# A nanobody against a Gallibacterium anatis phage tail assembly protein

A glutamate stands out in the binding site of this phage tail assembly protein from Gallibacterium anatis, a negative charge in a helical stretch rich in hydrophobic and small polar side chains. The binder is a nanobody (VHH). Nothing here is measured in a lab: the structures are computed, and so is the call on each mutation's effect.

Target sequence: MKKVALTQGLRRGDTTIDEIEVFRPNVMSLKGLKLIEVLSADVNAIGVLLPRITSPSLSKAEVQALDVTDFVELTTAVLSFFNNKDETETMYA

Starting nanobody: QVQLVESGGGLVQAGDSLRLSCAASGLTGRILFMGWFRQAPGREREFVASITYKGDTFYGTDSVKGRFAISRDNAKNTMYLQMNSLKPEDTAVYYCAALVSDPDGSLKKYWGQGTQVTVSS

Structure prediction before any mutation:
Amino acid sequence: MKKVALTQGLRRGDTTIDEIEVFRPNVMSLKGLKLIEVLSADVNAIGVLLPRITSPSLSKAEVQALDVTDFVELTTAVLSFFNNKDETETMYA
Amino acid sequence: QVQLVESGGGLVQAGDSLRLSCAASGLTGRILFMGWFRQAPGREREFVASITYKGDTFYGTDSVKGRFAISRDNAKNTMYLQMNSLKPEDTAVYYCAALVSDPDGSLKKYWGQGTQVTVSS
């Protein structure tokens, strides 16, 4: 899981969500998604994926309402699970 | 209208280097993410590398490790892929993609038309 700080945040009632936990996707959370669309930061694909892997759980409408830099920070956390960014020194043959 | 134009592809020998460029023009807003993808004949398009507006970089795991480097020149709205120690398995059409914020607050993804890289043994 990766914690993501939101700069603008997301209003939910009388609170503002400014930190979201993003969990590693699995086969179930990726069901129905094309990996190429996720890895290319497609707004619709990310809008389907983030609700399945966030805490607090975002709705698709909330993802579409995010400030664009907050959207990219959340997408960055998703991409890090596929590309081993946190293990920057890992080498593949 | 936003356009992405790849260049720098060509025919090279195994062990050679190439530098691909992706120039963005007609921008209506800020480029938040750019990436390189490739598609070899008979295969699905696969992720190669990406870079965010903050300079965070990501690489595909198996075929590009340690050989490719992504970078961007913010002043020119251009992304680069330095490809070293090229192998025949790197033969593919290389596509760039960019995520651009429009003035109306929407995010749009754009793809280039691709540039061919052919590596002969």

Residues are numbered sequentially along each chain, not by an antibody scheme. Each trial mutates the parent, meaning the best design so far, and is compared with it.

## The helical stretch from Val68 to Phe82

Trial 1 puts F58D in the binder: likely a far poorer binder than the parent. Phe58, in CDR2, lies against the target's Thr76, Leu79, Ser80, Asn83 and Lys85. With aspartate, no reliable pose emerges. A short, charged side chain probably cannot cover the surface that the ring does.

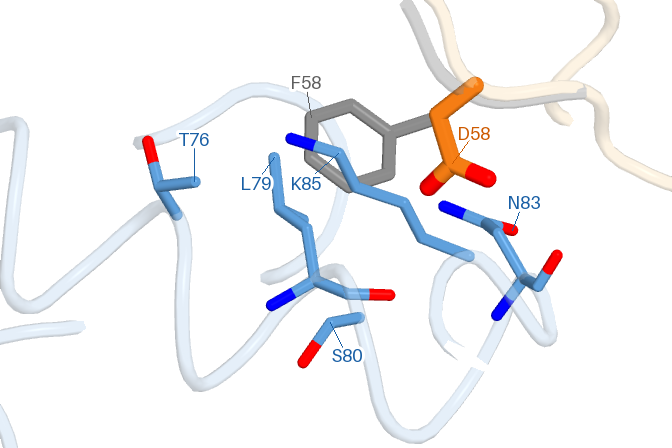
F58D laid onto the parent's pose near Thr76, Leu79, Ser80, Asn83 and Lys85, with the old side chain gray, the new one orange and target residues blue. Here and below, any dashes link polar atoms that lie close in one sampled model; some don't hold up in repeat predictions, and the text doesn't count them.

In trial 2, Y53K with G105L may render the binder much less potent. Tyr53 of CDR2 rests on the target's Thr69 and Val72 and hydrogen bonds to its Glu73, while Gly105 of CDR3 only grazes its Val68. Lysine might seem a natural partner for the glutamate, but the variant cannot be placed with confidence, and either mutation could be responsible.

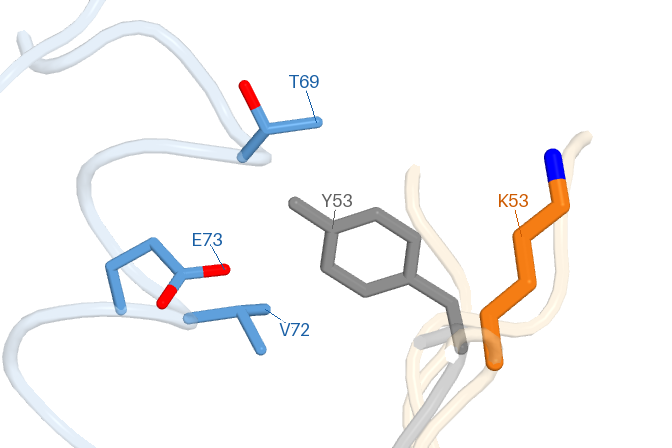
Y53K laid onto the parent's pose near the target's Thr69, Val72 and Glu73.

Trial 3, R30M with L107F, is worth a look because it is predicted to impair binding with little change in contacts. CDR1 position 30 still just brushes the target's Thr69, and CDR3 position 107 still meets its Val43, Val68 and Phe71. The binder's Tyr59 gains a backbone hydrogen bond to the target's Asn83, and its Phe47 loses contact there. These shifts do not explain the decline.

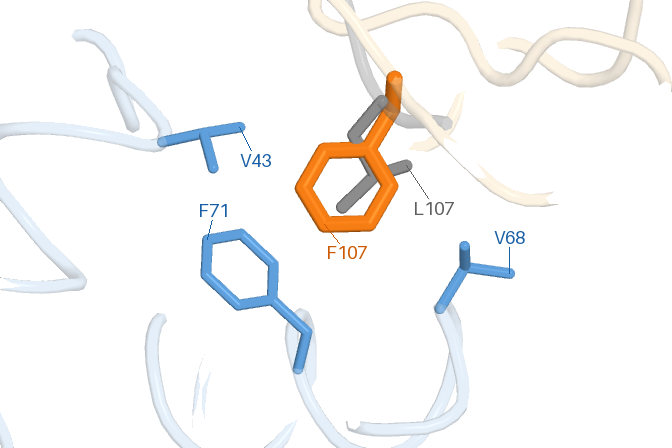
L107F beside the target's Val43, Val68 and Phe71.

As far as predicted binding goes, Y59F in trial 4 is neutral. This CDR2 side chain has only glancing contact with the target: Asn83 as tyrosine, Asn83 and Asn84 as phenylalanine. Its hydroxyl appears dispensable, and the parent stays.

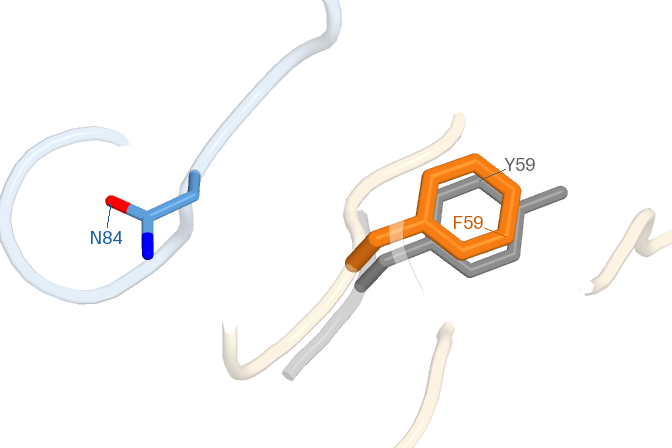
Y59F near the target's Asn84.

Trial 5 puts S50A and Y53L in CDR2: likely on par with the parent. Position 50 loses a faint contact with the target's Leu79, and Leu53 keeps none of the tyrosine's contacts. Meanwhile the backbone of the binder's Thr57, Tyr59 and Gly60 gains hydrogen bonds to the target's Asn83 and Asn84, though its Phe47 leaves Asn83. The gains may offset the losses. Neither mutation is kept.

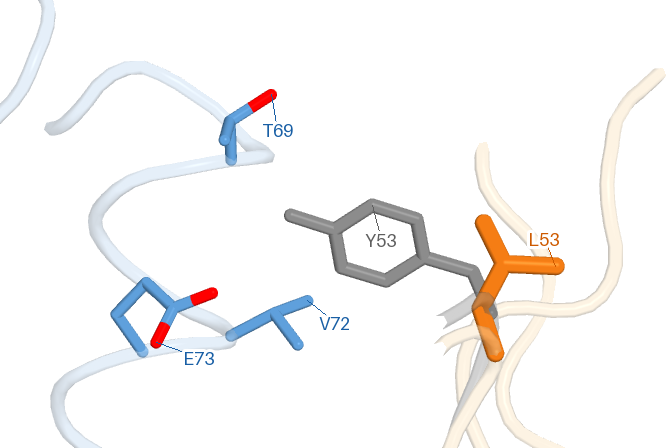
Y53L beside the target's Thr69, Val72 and Glu73.

## CDR1 and CDR3, between Ser40 and Val72

In trial 6, F33I may render the binder more potent. Phe33 of CDR1 touches the target's Ser40, Ala41 and Leu79, whereas isoleucine settles against its Val72. The compact, branched side chain may fit this hydrophobic face better than a ring. Elsewhere the binder's Tyr59 gains a backbone hydrogen bond to the target's Asn83, its Phe47 leaves that residue, and its Tyr53 lets go of the target's Thr69 and Glu73. F33I is carried forward.

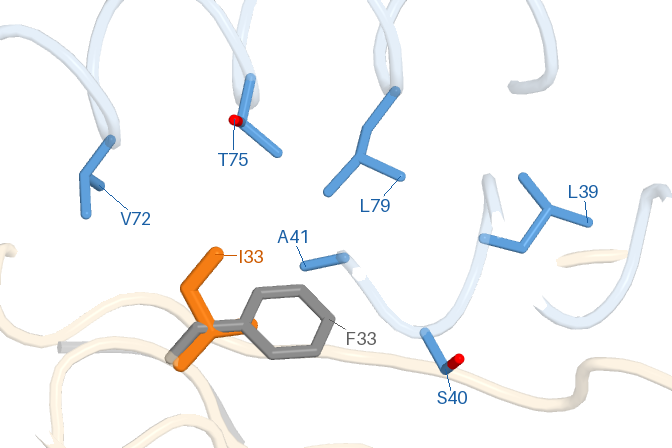
F33I among the target's Leu39, Ser40, Ala41, Val72, Thr75 and Leu79.

K109H, in trial 7, merits a look because it is expected to weaken binding. Lys109 of CDR3 forms salt bridges with the target's Glu37 and Asp42 and a hydrogen bond with its Ser40. Histidine, shorter and mostly uncharged, holds only Ser40, by packing and a bond to its backbone. The likely cost is losing the salt bridges with little in return.

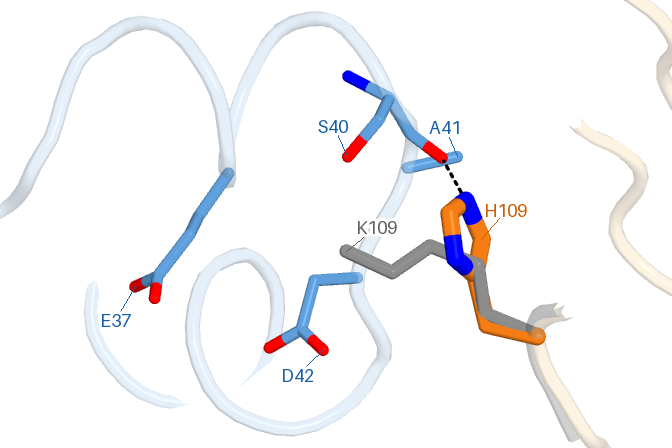
K109H near the target's Glu37, Ser40, Ala41 and Asp42.

For predicted binding, L32F in trial 8 is beneficial. Both side chains at this CDR1 position sit on the target's Val68 and Val72, and the broader ring plausibly covers them more fully. The binder's Ile33 now reaches the target's Leu79, and its Tyr53 regains the bond to Glu73. The gain comes even though CDR3 residues Leu99, Ser101 and Leu107 lose contact with the target's Phe71, Val68 and Val43, respectively. L32F joins F33I in the parent.

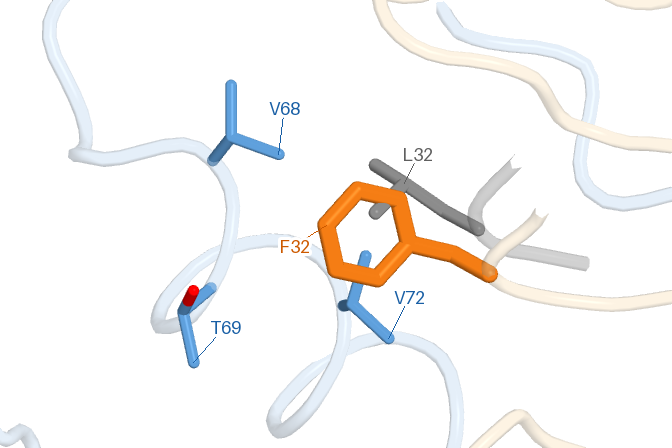
L32F against the target's Val68, Thr69 and Val72.

Trial 9 puts L107N in the binder: likely a much poorer binder than the parent. Leucine nestles against the target's Val68 and Phe71, while asparagine hardly reaches them. A polar amide is probably a poor match for these nonpolar partners. The binder's Ser101 recovers contact with Val68, but its Ile33 and Tyr53 lose the target's Leu79 and Glu73, respectively.

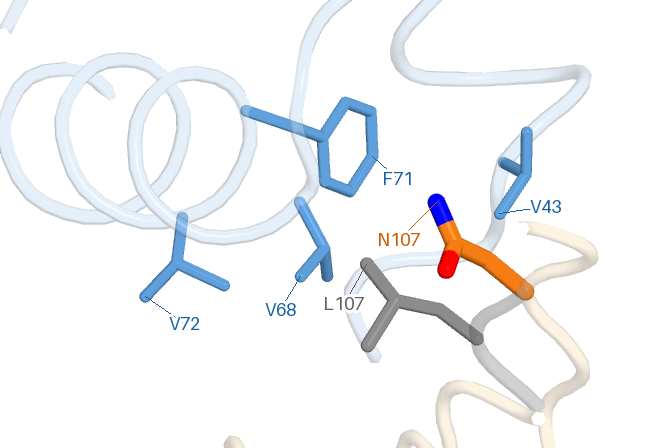
L107N near the target's Val43, Val68, Phe71 and Val72.

In trial 10, F32Y may leave the binder about as potent as the parent. Tyrosine keeps the ring on the target's Val68 and Val72, while the binder's framework Trp111 loses contact with the target's Ile36. The added hydroxyl seems tolerated without being useful, so Phe32 stays.

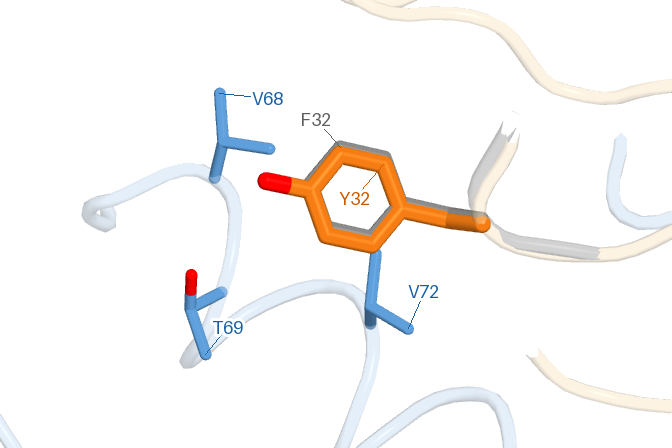
F32Y against the target's Val68, Thr69 and Val72.

## The patch around Leu79

Trial 11, F58S, deserves attention because it is predicted to impair binding severely. In this parent, Phe58 spans the target's Thr76, Leu79, Ser80 and Asn83. Serine, like aspartate, leaves the complex without a dependable pose. Since serine is neutral, the missing ring looks like the shared problem.

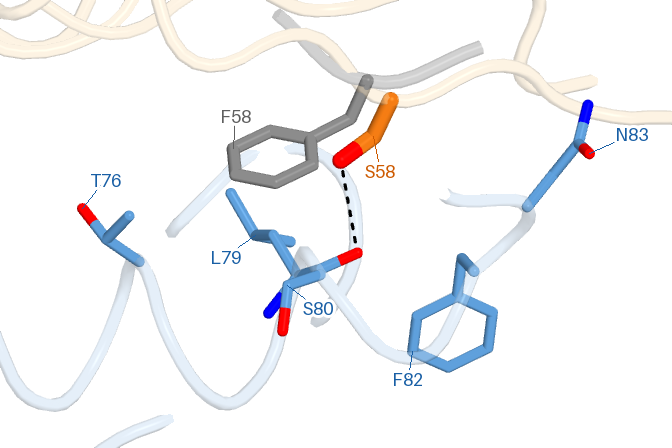
F58S near the target's Thr76, Leu79, Ser80, Phe82 and Asn83.

As far as modelled binding goes, F58L in trial 12 is strongly detrimental. Leucine keeps the target's Leu79 and Asn83 and picks up its Phe82, but gives up Thr76 and Ser80. The binder's Ile33 also loses Leu79, and its Tyr59 loses a backbone hydrogen bond with the target's Asn84. Hydrophobicity alone seems insufficient here, which suggests that the ring's flat breadth matters.

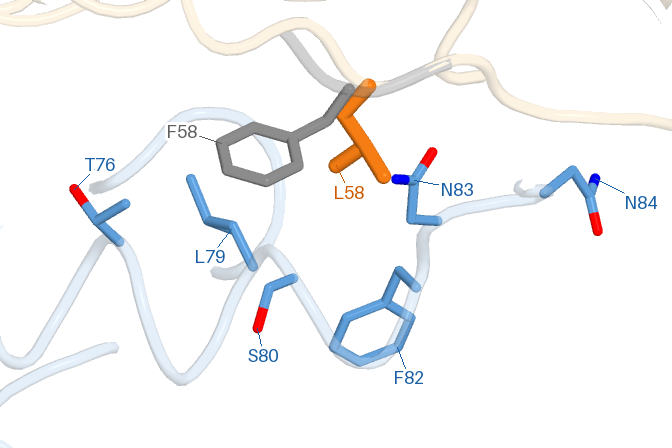
F58L among the target's Thr76, Leu79, Ser80, Phe82, Asn83 and Asn84.

## The surface from Ala41 to Glu73

Trial 13 puts L99F in CDR3: likely a far weaker binder than the parent. Leu99 lightly touches the target's Ala41, Val43 and Val72, while phenylalanine presses on its Ser40, Ala41 and Asp42. With that closer contact, the binder's Lys109 loses its salt bridge to the target's Glu37, Ile33 loses the target's Leu79, and Tyr59 loses its backbone bond with the target's Asn84. The extra bulk may push the rest of the interface out of register.

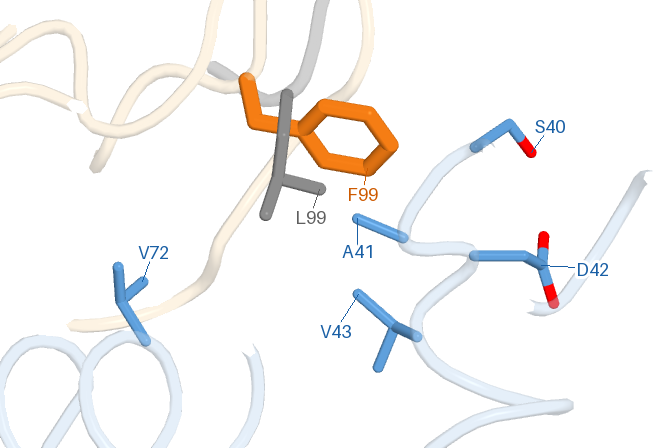
L99F near the target's Ser40, Ala41, Asp42, Val43 and Val72.

In trial 14, F32R with I33V may render the binder far less potent. The parent's Phe32 and Ile33 together cover the target's Val68, Val72 and Leu79, and the variant finds no trustworthy pose. Arginine brings charge to a nonpolar surface and valine shortens the reach of position 33, but their effects cannot be separated.

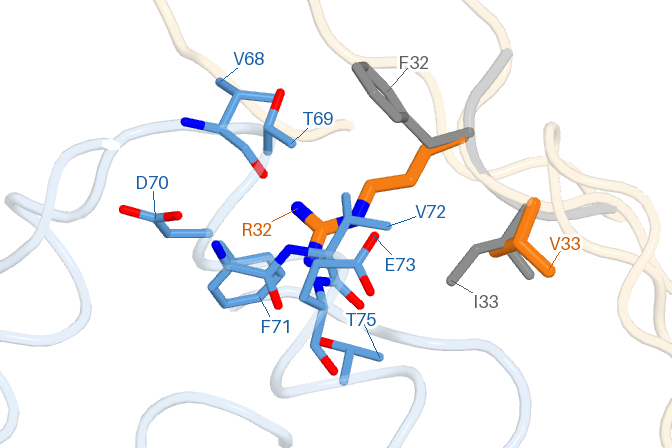
F32R and I33V laid onto the parent's pose along the target's Val68 to Glu73 and Thr75.

L107I, in trial 15, is worth examining because it is predicted to impair binding. Isoleucine meets the same target residues as leucine, Val68 and Phe71, so the contacts give no reason. Branching nearer the backbone may fit less well, suggesting that shape counts here as well as hydrophobicity.

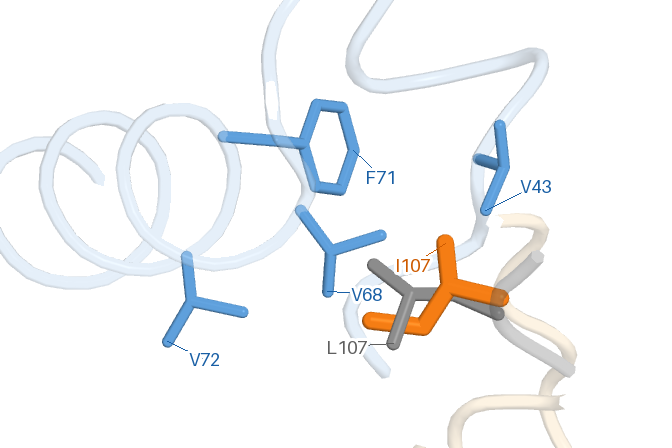
L107I beside the target's Val43, Val68, Phe71 and Val72.

In terms of expected binding, Y53M in trial 16 is detrimental. Tyrosine leans on the target's Val72 and hydrogen bonds to its Glu73, while methionine makes no lasting contact. The binder's Val64 now touches the target's Asn84, but its Gly60 loses a backbone bond there. Leucine at position 53 costs nothing apparent in trial 5, alongside S50A and new backbone bonds, so the price of losing tyrosine may depend on what compensates.

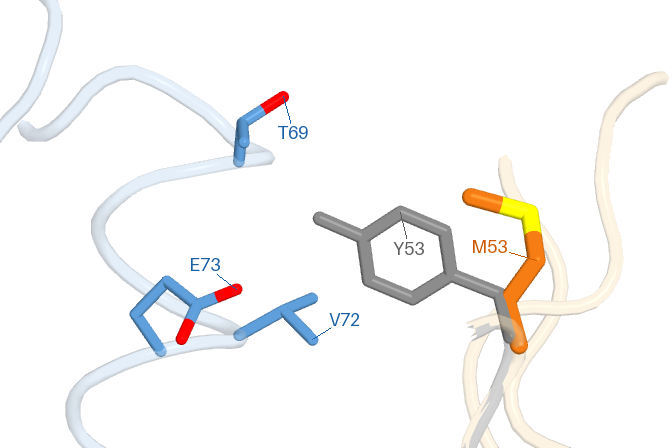
Y53M beside the target's Thr69, Val72 and Glu73.

## The Ala41 loop and the region around Thr76

Trial 17 puts K108Y and K109N in CDR3: likely a better binder than the parent. Position 108 has no stable target contact before or after. Asn109 gives up the salt bridges to the target's Glu37 and Asp42, but hydrogen bonds to the backbone of its Ser40, Ala41 and Val43 and still touches Asp42. The binder's Leu99 also settles onto Ala41. A short amide may suit this stretch of backbone in a way histidine does not, although neither mutation is tested alone. Both are carried forward.

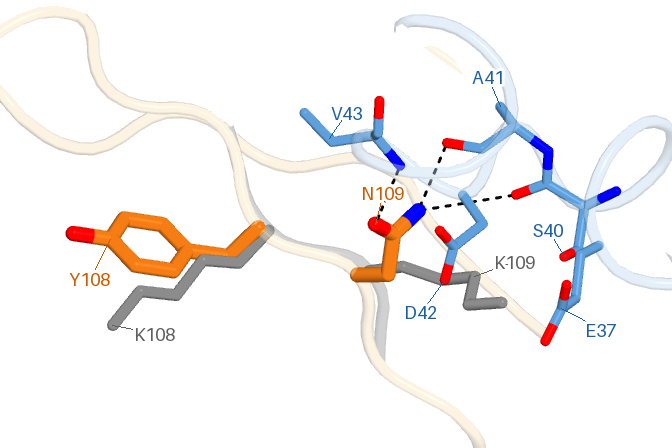
K109N and K108Y near the target's Glu37, Ser40, Ala41, Asp42 and Val43.

In trial 18, I33L with A97G may make the binder much less potent. Ile33 spans the target's Val72, Thr75 and Leu79, while leucine retains only Leu79. Position 97, in CDR3, has no persistent target contact either way. The binder's Thr52 and Leu99 lose the target's Thr76 and Ala41, respectively, though its Thr57 gains a backbone bond to Asn83. Poorer packing at position 33 and a loop loosened by glycine are both plausible causes.

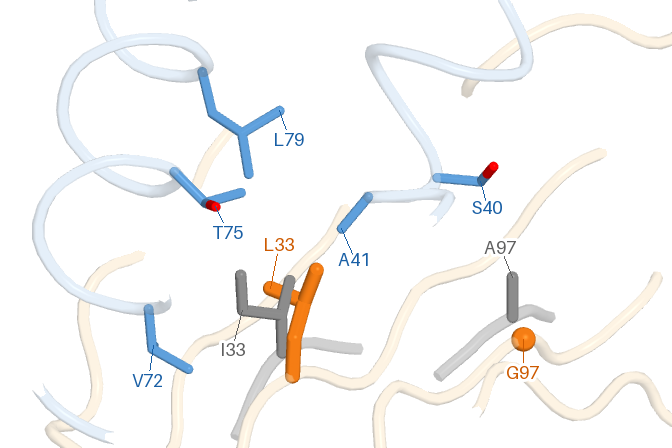
I33L and A97G, with the target's Ser40, Ala41, Val72, Thr75 and Leu79.

Trial 19, D56T, is worth a look because it barely moves predicted binding. Asp56 of CDR2 only skims the target's Thr76, and threonine makes no consistent contact. The binder's Ile33 and Thr52 lose touch with the target's Thr75 and Thr76, respectively, at no clear cost. Position 56 appears peripheral, and the mutation is not kept.

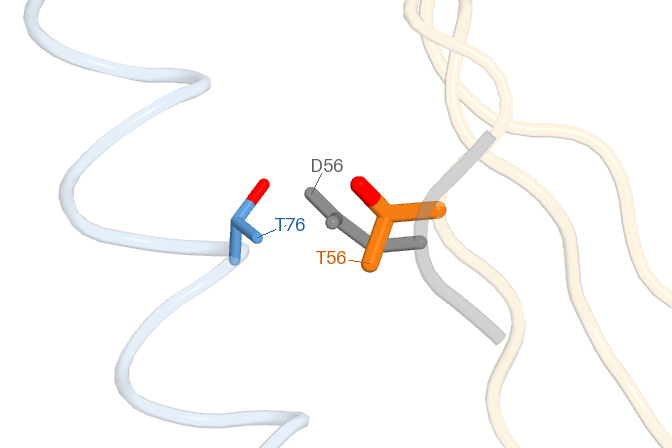
D56T near the target's Thr76.

## The whole interface

The best design comes from trial 17 and carries L32F, F33I, K108Y and K109N. It is predicted to bind far better than the starting nanobody, with a confidently modelled interface.

Final nanobody: QVQLVESGGGLVQAGDSLRLSCAASGLTGRIFIMGWFRQAPGREREFVASITYKGDTFYGTDSVKGRFAISRDNAKNTMYLQMNSLKPEDTAVYYCAALVSDPDGSLYNYWGQGTQVTVSS

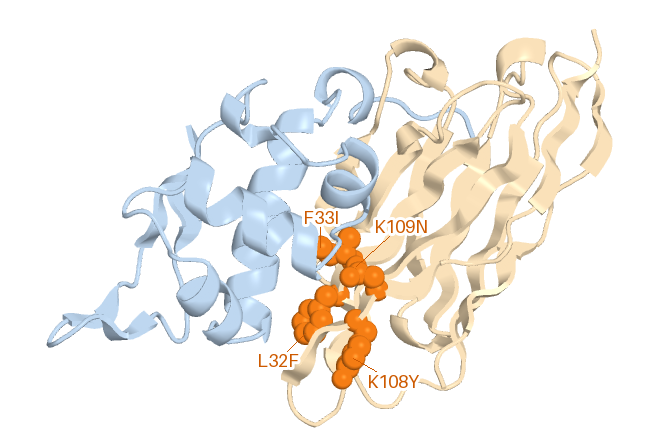
The final complex, with the target pale blue, the binder pale orange and the side chains that differ from the start as orange spheres.

The predictions favor closely fitted hydrophobic side chains along the target's helical face. That means phenylalanine at binder position 58 over the target's Thr76, Leu79 and Ser80, and phenylalanine or tyrosine at 32 over its Val68 and Val72. They also favor isoleucine at 33 across the target's Val72, Thr75 and Leu79, and leucine at 107 against its Val68 and Phe71. The binder's framework residues Phe37, Arg45, Phe47 and Trp111, none of them mutated, cover the target's Ile36, Leu39 and Ser40.

Polar contacts complete the modelled interface. The binder's Tyr53 and Lys54 engage the target's Glu73, and the backbone of its Tyr59 and Gly60 bonds to the target's Asn83 and Asn84. At position 109, the predictions favor asparagine, paired with Tyr108, reaching the target's backbone around Ala41.

They argue against losing the ring at binder position 58, adding one at 99, placing a polar side chain at 107, or giving up the salt bridges of Lys109 without new bonds in exchange. Even a swap as mild as leucine to isoleucine can lower predicted binding on this surface.